# Designing an antibody against a DUF3081 protein

The target is a DUF3081 domain-containing protein from Gammaproteobacteria, possibly one domain of it. The site combines a helix near the start of the chain with neighboring strands and loops.

Target sequence: MSLSQHLFVFNHVLSKGKKHDDKYHLDGLTAWHDIDGYTCYLGYRDLVMTLMFHGRFSYEYQDRIVYNDFNSLVMGIFRRLSSNSIVG

Starting antibody Fv: VH: QVQLVESGPGLVQPSQSLSITCTVSGFSSDLTLDHWVRQSPGKGLEWLGVIIGDRIRAYNAAFISRLSITKDNSKSQVFFKMNSLQPNDTAVYYCDRQDWVNYDFQYWGQGTLVTVSA VL: DVLMTQSPLSLPVSLGDQASISCRSSQTLSHSSGYNSFEWYLQKPGQSPKLLIYKISNRAYGVPDRFSGSGSGTDFTLKISRVEAEDLGVYYCFQTLGNKRTFGGGTKLEIK

Predicted starting complex, target first:
Amino acid sequence: MSLSQHLFVFNHVLSKGKKHDDKYHLDGLTAWHDIDGYTCYLGYRDLVMTLMFHGRFSYEYQDRIVYNDFNSLVMGIFRRLSSNSIVG
Amino acid sequence: QVQLVESGPGLVQPSQSLSITCTVSGFSSDLTLDHWVRQSPGKGLEWLGVIIGDRIRAYNAAFISRLSITKDNSKSQVFFKMNSLQPNDTAVYYCDRQDWVNYDFQYWGQGTLVTVSA
Amino acid sequence: DVLMTQSPLSLPVSLGDQASISCRSSQTLSHSSGYNSFEWYLQKPGQSPKLLIYKISNRAYGVPDRFSGSGSGTDFTLKISRVEAEDLGVYYCFQTLGNKRTFGGGTKLEIK
Repeated sequence: MSLSQHLFVFNHVLSKGKKHDDKYHLDGLTAWHDIDGYTCYLGYRDLVMTLMFHGRFSYEYQDRIVYNDFNSLVMGIFRRLSSNSIVG
Repeated sequence: QVQLVESGPGLVQPSQSLSITCTVSGFSSDLTLDHWVRQSPGKGLEWLGVIIGDRIRAYNAAFISRLSITKDNSKSQVFFKMNSLQPNDTAVYYCDRQDWVNYDFQYWGQGTLVTVSA
Repeated sequence: DVLMTQSPLSLPVSLGDQASISCRSSQTLSHSSGYNSFEWYLQKPGQSPKLLIYKISNRAYGVPDRFSGSGSGTDFTLKISRVEAEDLGVYYCFQTLGNKRTFGGGTKLEIK
């Protein structure tokens, strides 16, 4: 599974999300980052995806259902926004 | 063909602000780092700052009080602004775009010379 | 700040020679966290710098295998096994410890 969908959606949530306590919130997702921007985070319920510069990533979660829902949500957002970009 | 082109003023008077535009074509990525670097005979290469994606900014501490990096994705442009220039800010200024995942996808502009008159 | 000290400042060679360029950092560069990356750049005459080596030892796209990078901790080395005319220029090391990204002073590789 490519990291590209998550990176695109991270940037979207950070750019368009509502800021609260130094995190950005949109569509059930939360986005935040370290001071230098080389470590970024995408959150969904109790799941946290860590996105590291150079393409490393990891997940912390308790329930595979939450993990599956998170990735489905990210893919859905990515497809919607990519489709809007293509329609000219 | 990826291309980065810096457009700047050439000559700046002391204490004035510098604005440089980097226009990027042919680069496609889900998340980019857009760096600014300058080069001078006295100080060599100096990293100045970066914008990551649309909103994440990090600046060299020596420049943070007078430096601003922004961008406009609709124009494929990255903007560099530095205030309070002095003669020792004379340098060639470069923009550099880098892919978040693949280090091999890193491209520099040709640079633009900025001279601050004495 | 992290200081990057290169040696030698000038390295005269004959074509076909082996060349070795050193870079020392003022503090340990830890890339296990994903923040502390070490790179080599080549700036040929009249050109902008171009990435040569990333993550200490990985060659960038199109870089020939006569280039090799190594090192750990504070000591890093770039070697060129057989210098060619296209290799001439100034080599810079570069590190990315947090938001304190620094270049070395450069090493000019030139013909004797």

Antibody residues are marked HC (heavy chain) or LC (light chain), unmarked residues belong to the target, and numbering is sequential along each chain. All structures and binding changes here are computational predictions, not observations. Each variant is built on the incumbent, the best design so far, and compared with it.

## Variant 1

HC Asp30Ser replaces a residue lying against Ser4 and Phe8, and HC Asp54Asn one that hydrogen-bonds to Asn11 and Ser15. The variant ranks level with the start, which stays. HC Ser30 bonds to the Ser4 backbone, while HC Asn54 loses the side-chain bond to Asn11, so the effects may cancel.

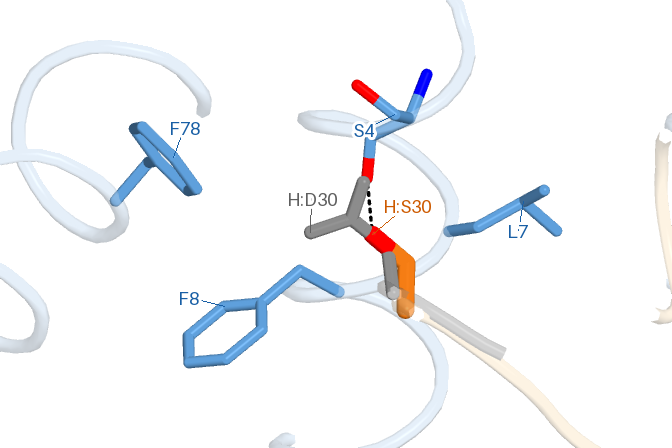
HC Asp30Ser near Ser4, Leu7 and Phe8, with the old side chain gray, the new orange and target residues blue. These views use one predicted model apiece and draw its polar contacts as dashes; the description keeps to bonds found in a majority of the models.

## Variant 2

HC Gly53Leu and LC Ser37Phe enlarge residues that only graze Asn11 and His54, respectively. The pair ranks far higher and becomes the incumbent. HC Leu53 rests on Leu7, Phe10 and Asn11, and LC Phe37 on Tyr38 and Phe53. Both plausibly bury hydrophobic surface, though their shares are unknown.

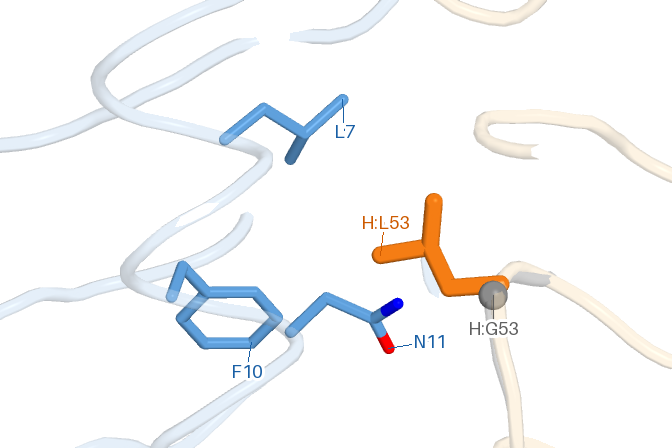
HC Gly53Leu beside Leu7, Phe10 and Asn11.

## Variant 3

HC Leu53His alters that helix contact, while HC Asp99Lys reverses a charge at the edge of Phe53. This ranks far lower. HC His53 retains only Phe10, and HC Lys99 remains peripheral. A polar ring probably fits the helix poorly, although the charge reversal could contribute.

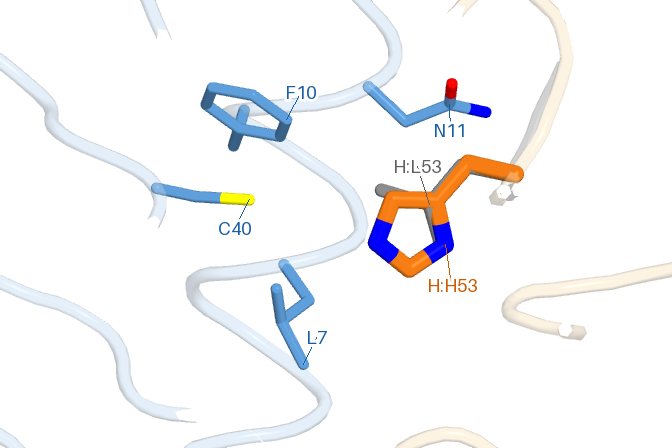
HC Leu53His with Leu7, Phe10, Asn11 and Cys40.

## Variant 4

HC Leu31Phe changes a contact with Ser4, Leu7 and Phe8, and HC Leu53Ser one with Leu7, Phe10 and Asn11. The rank falls steeply. HC Phe31 shifts toward Phe10, and HC Ser53 hydrogen-bonds to Asn11, which HC Asp54 releases. The new arrangement seems a poor substitute for two leucines.

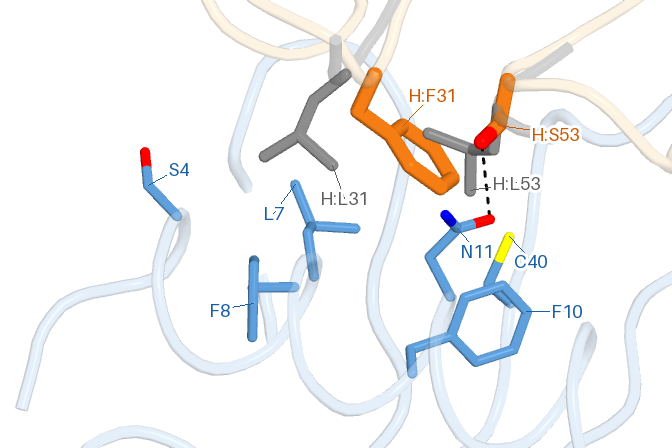
HC Leu31Phe and HC Leu53Ser around Leu7, Phe8, Phe10 and Asn11.

## Variant 5

HC Leu33Val shortens a side chain touching Tyr38 and Phe53. It ranks higher and is carried forward. Valine keeps both contacts, and HC Ile52 now reaches Tyr38, suggesting that less bulk lets neighbors settle around the rings.

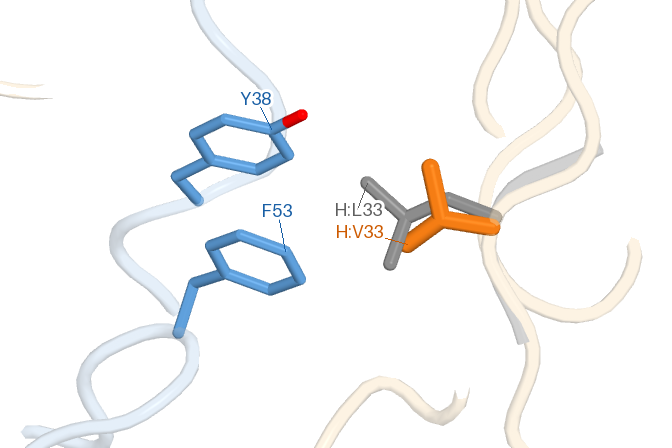
HC Leu33Val beside Tyr38 and Phe53.

## Variant 6

HC Asp99Lys and LC Lys55Arg change two hydrogen-bond partners of His54. The rank hardly moves, and the incumbent stays. LC Arg55 still bonds to His54, whereas HC Lys99 does not. Tolerance of this lysine points to HC Leu53His as the likelier problem in variant 3.

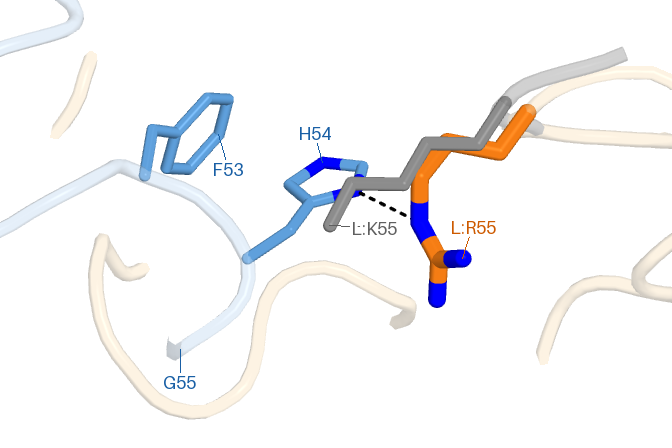
LC Lys55Arg near Phe53, His54 and Gly55.

## Variant 7

HC Leu31Asn makes a contact with Ser4, Leu7, Phe8 and Asn11 polar. It ranks about the same and is not kept. Asparagine holds on to Leu7 and bonds to the Ser4 backbone, perhaps repaying the lost packing.

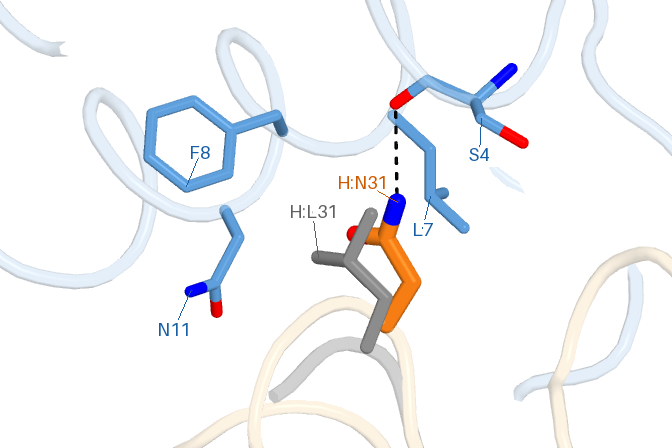
HC Leu31Asn with Ser4, Leu7, Phe8 and Asn11.

## Variant 8

HC Val33Leu restores leucine beside Tyr38 and Phe53, while HC Asp99Tyr replaces a residue whose backbone bonds to His54. The result roughly ties the incumbent, which stays. HC Leu33 touches only Phe53, and the backbone bond survives. Since valine was preferred earlier, the tyrosine may offset its loss.

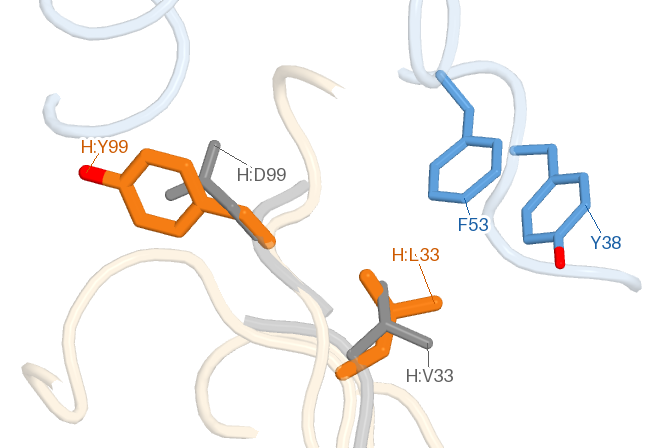
HC Val33Leu and HC Asp99Tyr near Tyr38 and Phe53.

## Variant 9

HC Arg55Val replaces a hydrogen-bond donor to the Leu14 and Ser15 backbones, and LC Phe37Asn a ring against Tyr38, Met52 and Phe53. The ranking is essentially unchanged, so neither is kept. HC Val55 still touches both helix residues, but LC Asn37 merely brushes Tyr38. The contacts do not explain why this costs so little.

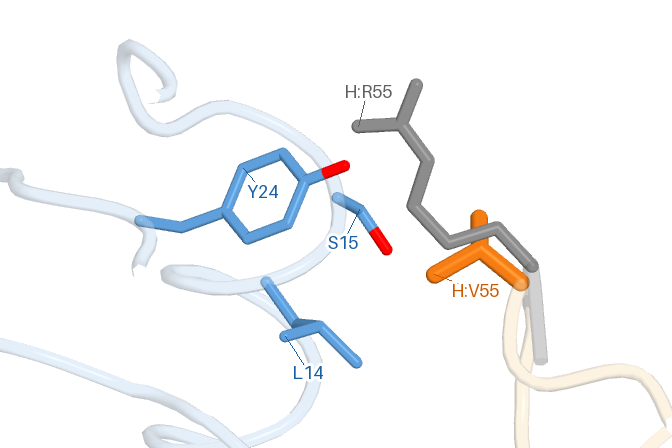
HC Arg55Val beside Leu14, Ser15 and Tyr24.

## Variant 10

LC Asn99His changes a CDR-L3 residue resting on Ile35. It ranks lower. Histidine meets Asp36 instead, LC His31 loses its bond to Asp36, and HC Ile52 and HC Trp100 leave Tyr38. The larger side chain may unsettle the fit along this target loop.

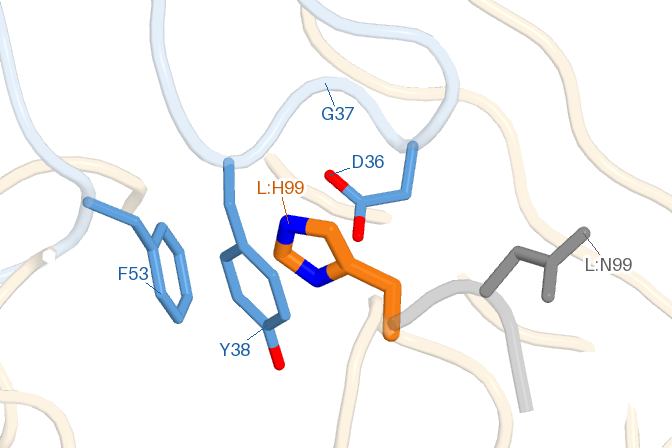
LC Asn99His near Asp36, Gly37 and Tyr38, with the old binder laid onto the new pose.

## Variant 11

HC Tyr103Pro replaces a ring touching His54, and LC Tyr35Asp one touching Met52 and Gly55. Ranking higher, this becomes the incumbent. HC Pro103 keeps His54, LC Asp35 has no lasting contact, and LC Lys55 gains a bond to the Phe53 backbone. Proline may stiffen CDR-H3, but neither swap is tested alone.

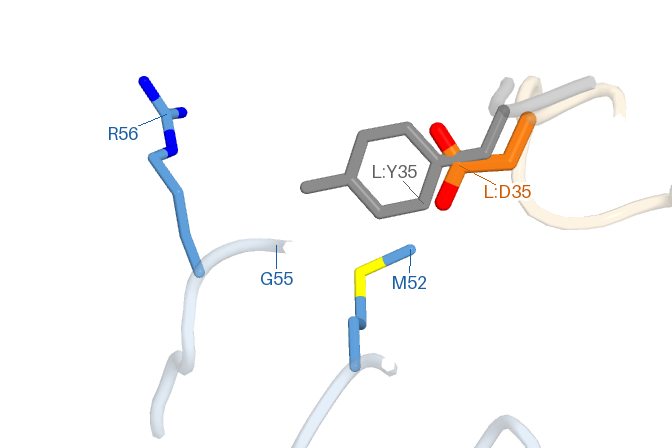
LC Tyr35Asp with Met52, Gly55 and Arg56.

## Variant 12

HC Trp100Ile shrinks a residue set among Leu7, Tyr38, Cys40, Leu51, Met52 and Phe53, while LC Phe37Leu alters a contact with Tyr38 and Phe53. Together they rank much lower. HC Ile100 packs against only Leu7 and Phe53 and loses tryptophan's bond to the Gly37 backbone; LC Leu37 keeps Tyr38. Given variant 9, the missing tryptophan is the likelier cause.

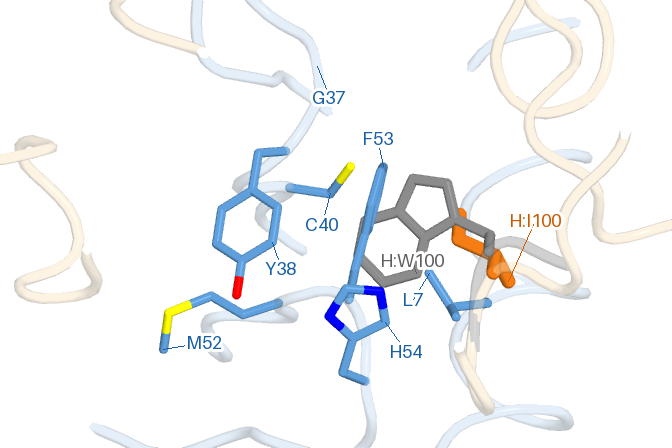
HC Trp100Ile among Leu7, Tyr38, Cys40, Met52 and Phe53.

## Variant 13

HC Arg55Val, beside Leu14 and Ser15, comes with HC Val101Leu, beside Leu3 and Ser4. The rank holds steady and the incumbent remains. HC Leu101 adds Leu7 and a backbone bond with Gly55, possibly balancing lost hydrogen bonds to Ser15.

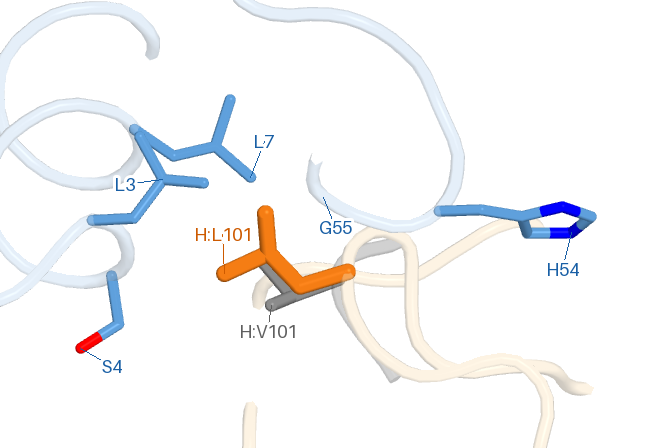
HC Val101Leu near Leu3, Ser4, Leu7 and Gly55.

## Variant 14

HC Arg55His and LC Arg101Ile replace arginines bonded to the backbones of Ser15 and Asp36, respectively. This variant ranks far lower. HC His55 bonds to Ser15 but leaves Leu14, and LC Ile101 makes no stable contact. Because HC Arg55 was replaceable by valine, losing LC Arg101 may matter more, though histidine could also fit badly.

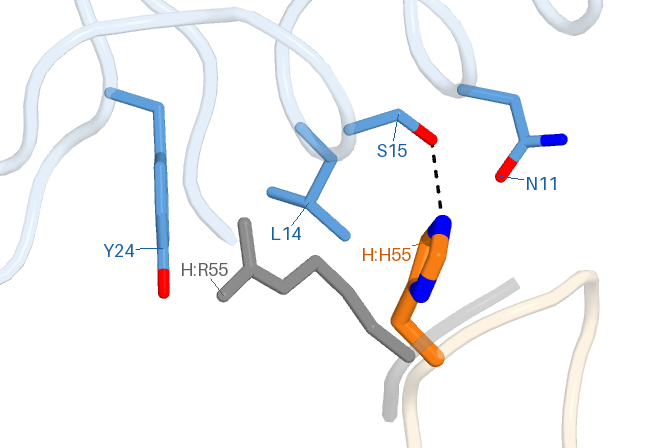
HC Arg55His with Asn11, Leu14, Ser15 and Tyr24.

## Variant 15

HC Ser28Asp adds a charge at a CDR-H1 position with no persistent target contact. It ranks alongside the incumbent and is set aside. Aspartate also stays clear of the target, which probably explains the indifference.

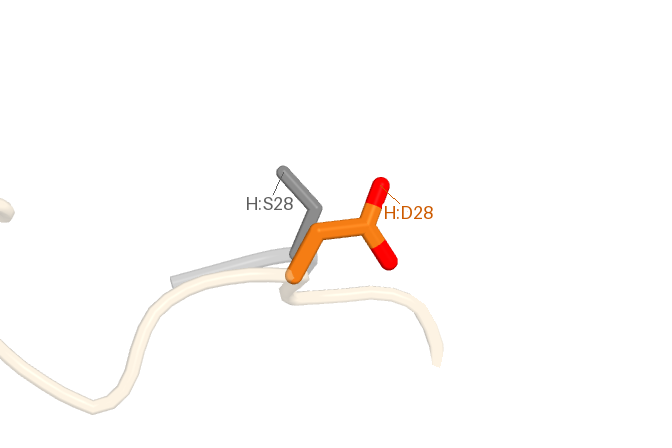
HC Ser28Asp, with no target residue close enough to draw.

## Variant 16

HC Asp54Tyr replaces the hydrogen-bond partner of Asn11 and Ser15, and HC Pro103Leu a contact with His54. A much lower rank follows. HC Tyr54 lies on Leu14 and Ser15 without the side-chain bonds, while HC Leu103 still touches His54. Lost polar pairing, a looser CDR-H3 or both could be responsible.

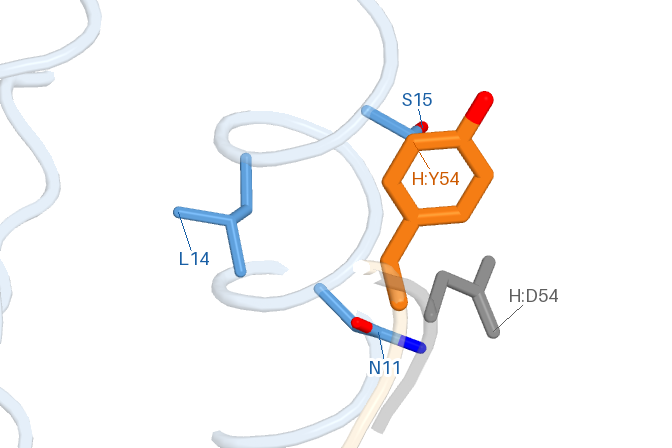
HC Asp54Tyr beside Asn11, Leu14 and Ser15.

## Variant 17

HC Asp99Glu lengthens a residue whose backbone bonds to His54, and LC Phe37Tyr adds a hydroxyl beside Tyr38 and Phe53. With no real change in rank, neither is adopted. HC Glu99 loses the bond, but LC Tyr37 keeps both aromatic contacts, so the hydroxyl appears tolerated.

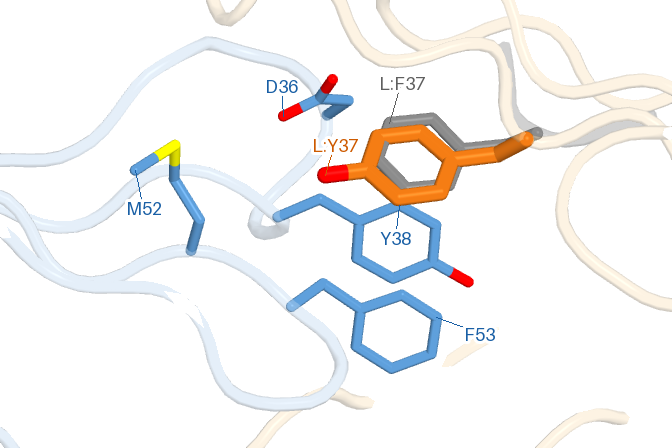
LC Phe37Tyr with Asp36, Tyr38, Met52 and Phe53.

## Variant 18

HC Ile56Ala trims a contact with Leu14, His33 and Gly37, and LC Phe37Val one with Tyr38 and Phe53. The pair ranks far lower. HC Ala56 reaches only His33, and LC Val37 disengages. Lost hydrophobic packing is the probable cause, with variant 9 pointing more toward the missing isoleucine.

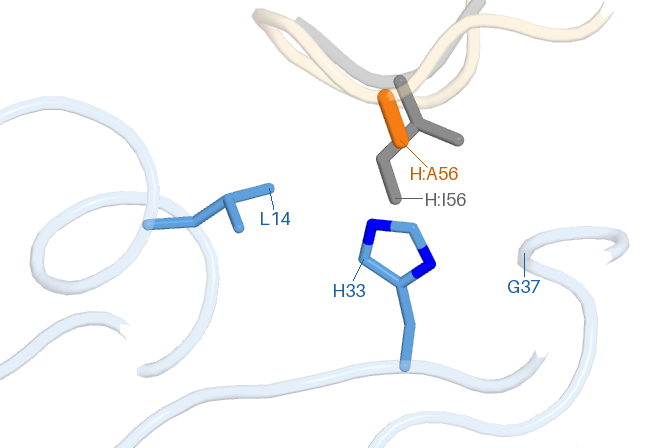
HC Ile56Ala near Leu14, His33 and Gly37.

## The final design and what the target wants

Variant 11 is the overall best and ranks far higher than the start, with a confidently predicted interface. It carries HC Leu33Val, HC Gly53Leu, HC Tyr103Pro, LC Tyr35Asp and LC Ser37Phe.

Final sequence: VH: QVQLVESGPGLVQPSQSLSITCTVSGFSSDLTVDHWVRQSPGKGLEWLGVIILDRIRAYNAAFISRLSITKDNSKSQVFFKMNSLQPNDTAVYYCDRQDWVNPDFQYWGQGTLVTVSA VL: DVLMTQSPLSLPVSLGDQASISCRSSQTLSHSSGDNFFEWYLQKPGQSPKLLIYKISNRAYGVPDRFSGSGSGTDFTLKISRVEAEDLGVYYCFQTLGNKRTFGGGTKLEIK

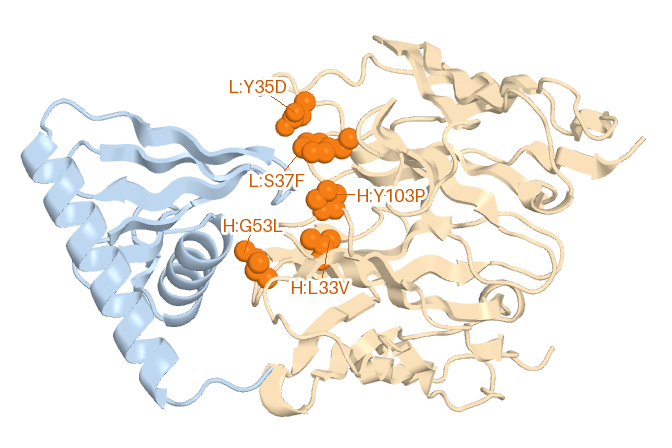
The final complex, with the target pale blue, the binder pale orange and changed side chains as orange spheres.

Along the helix, the predictions favor aliphatic bulk at HC Leu53, against Leu7 and Phe10, and at HC Ile56, against Leu14. Between them, they favor a small polar residue such as HC Asp54 facing Asn11 and Ser15. Around Tyr38 and Phe53, they favor the large ring of HC Trp100 and a compact HC Val33, with LC Arg101 donating a hydrogen bond to the nearby Asp36 backbone. LC Phe37 suits this patch but appears replaceable, and HC Pro103 and LC Asp35 are favored as a pair.

Most of these preferences are inferred from paired swaps. With that caution, predicted binding is best preserved by avoiding polar replacements for HC Leu53, bulky rings in place of HC Asp54 or LC Asn99, and smaller side chains at HC Ile56, HC Trp100 or LC Arg101.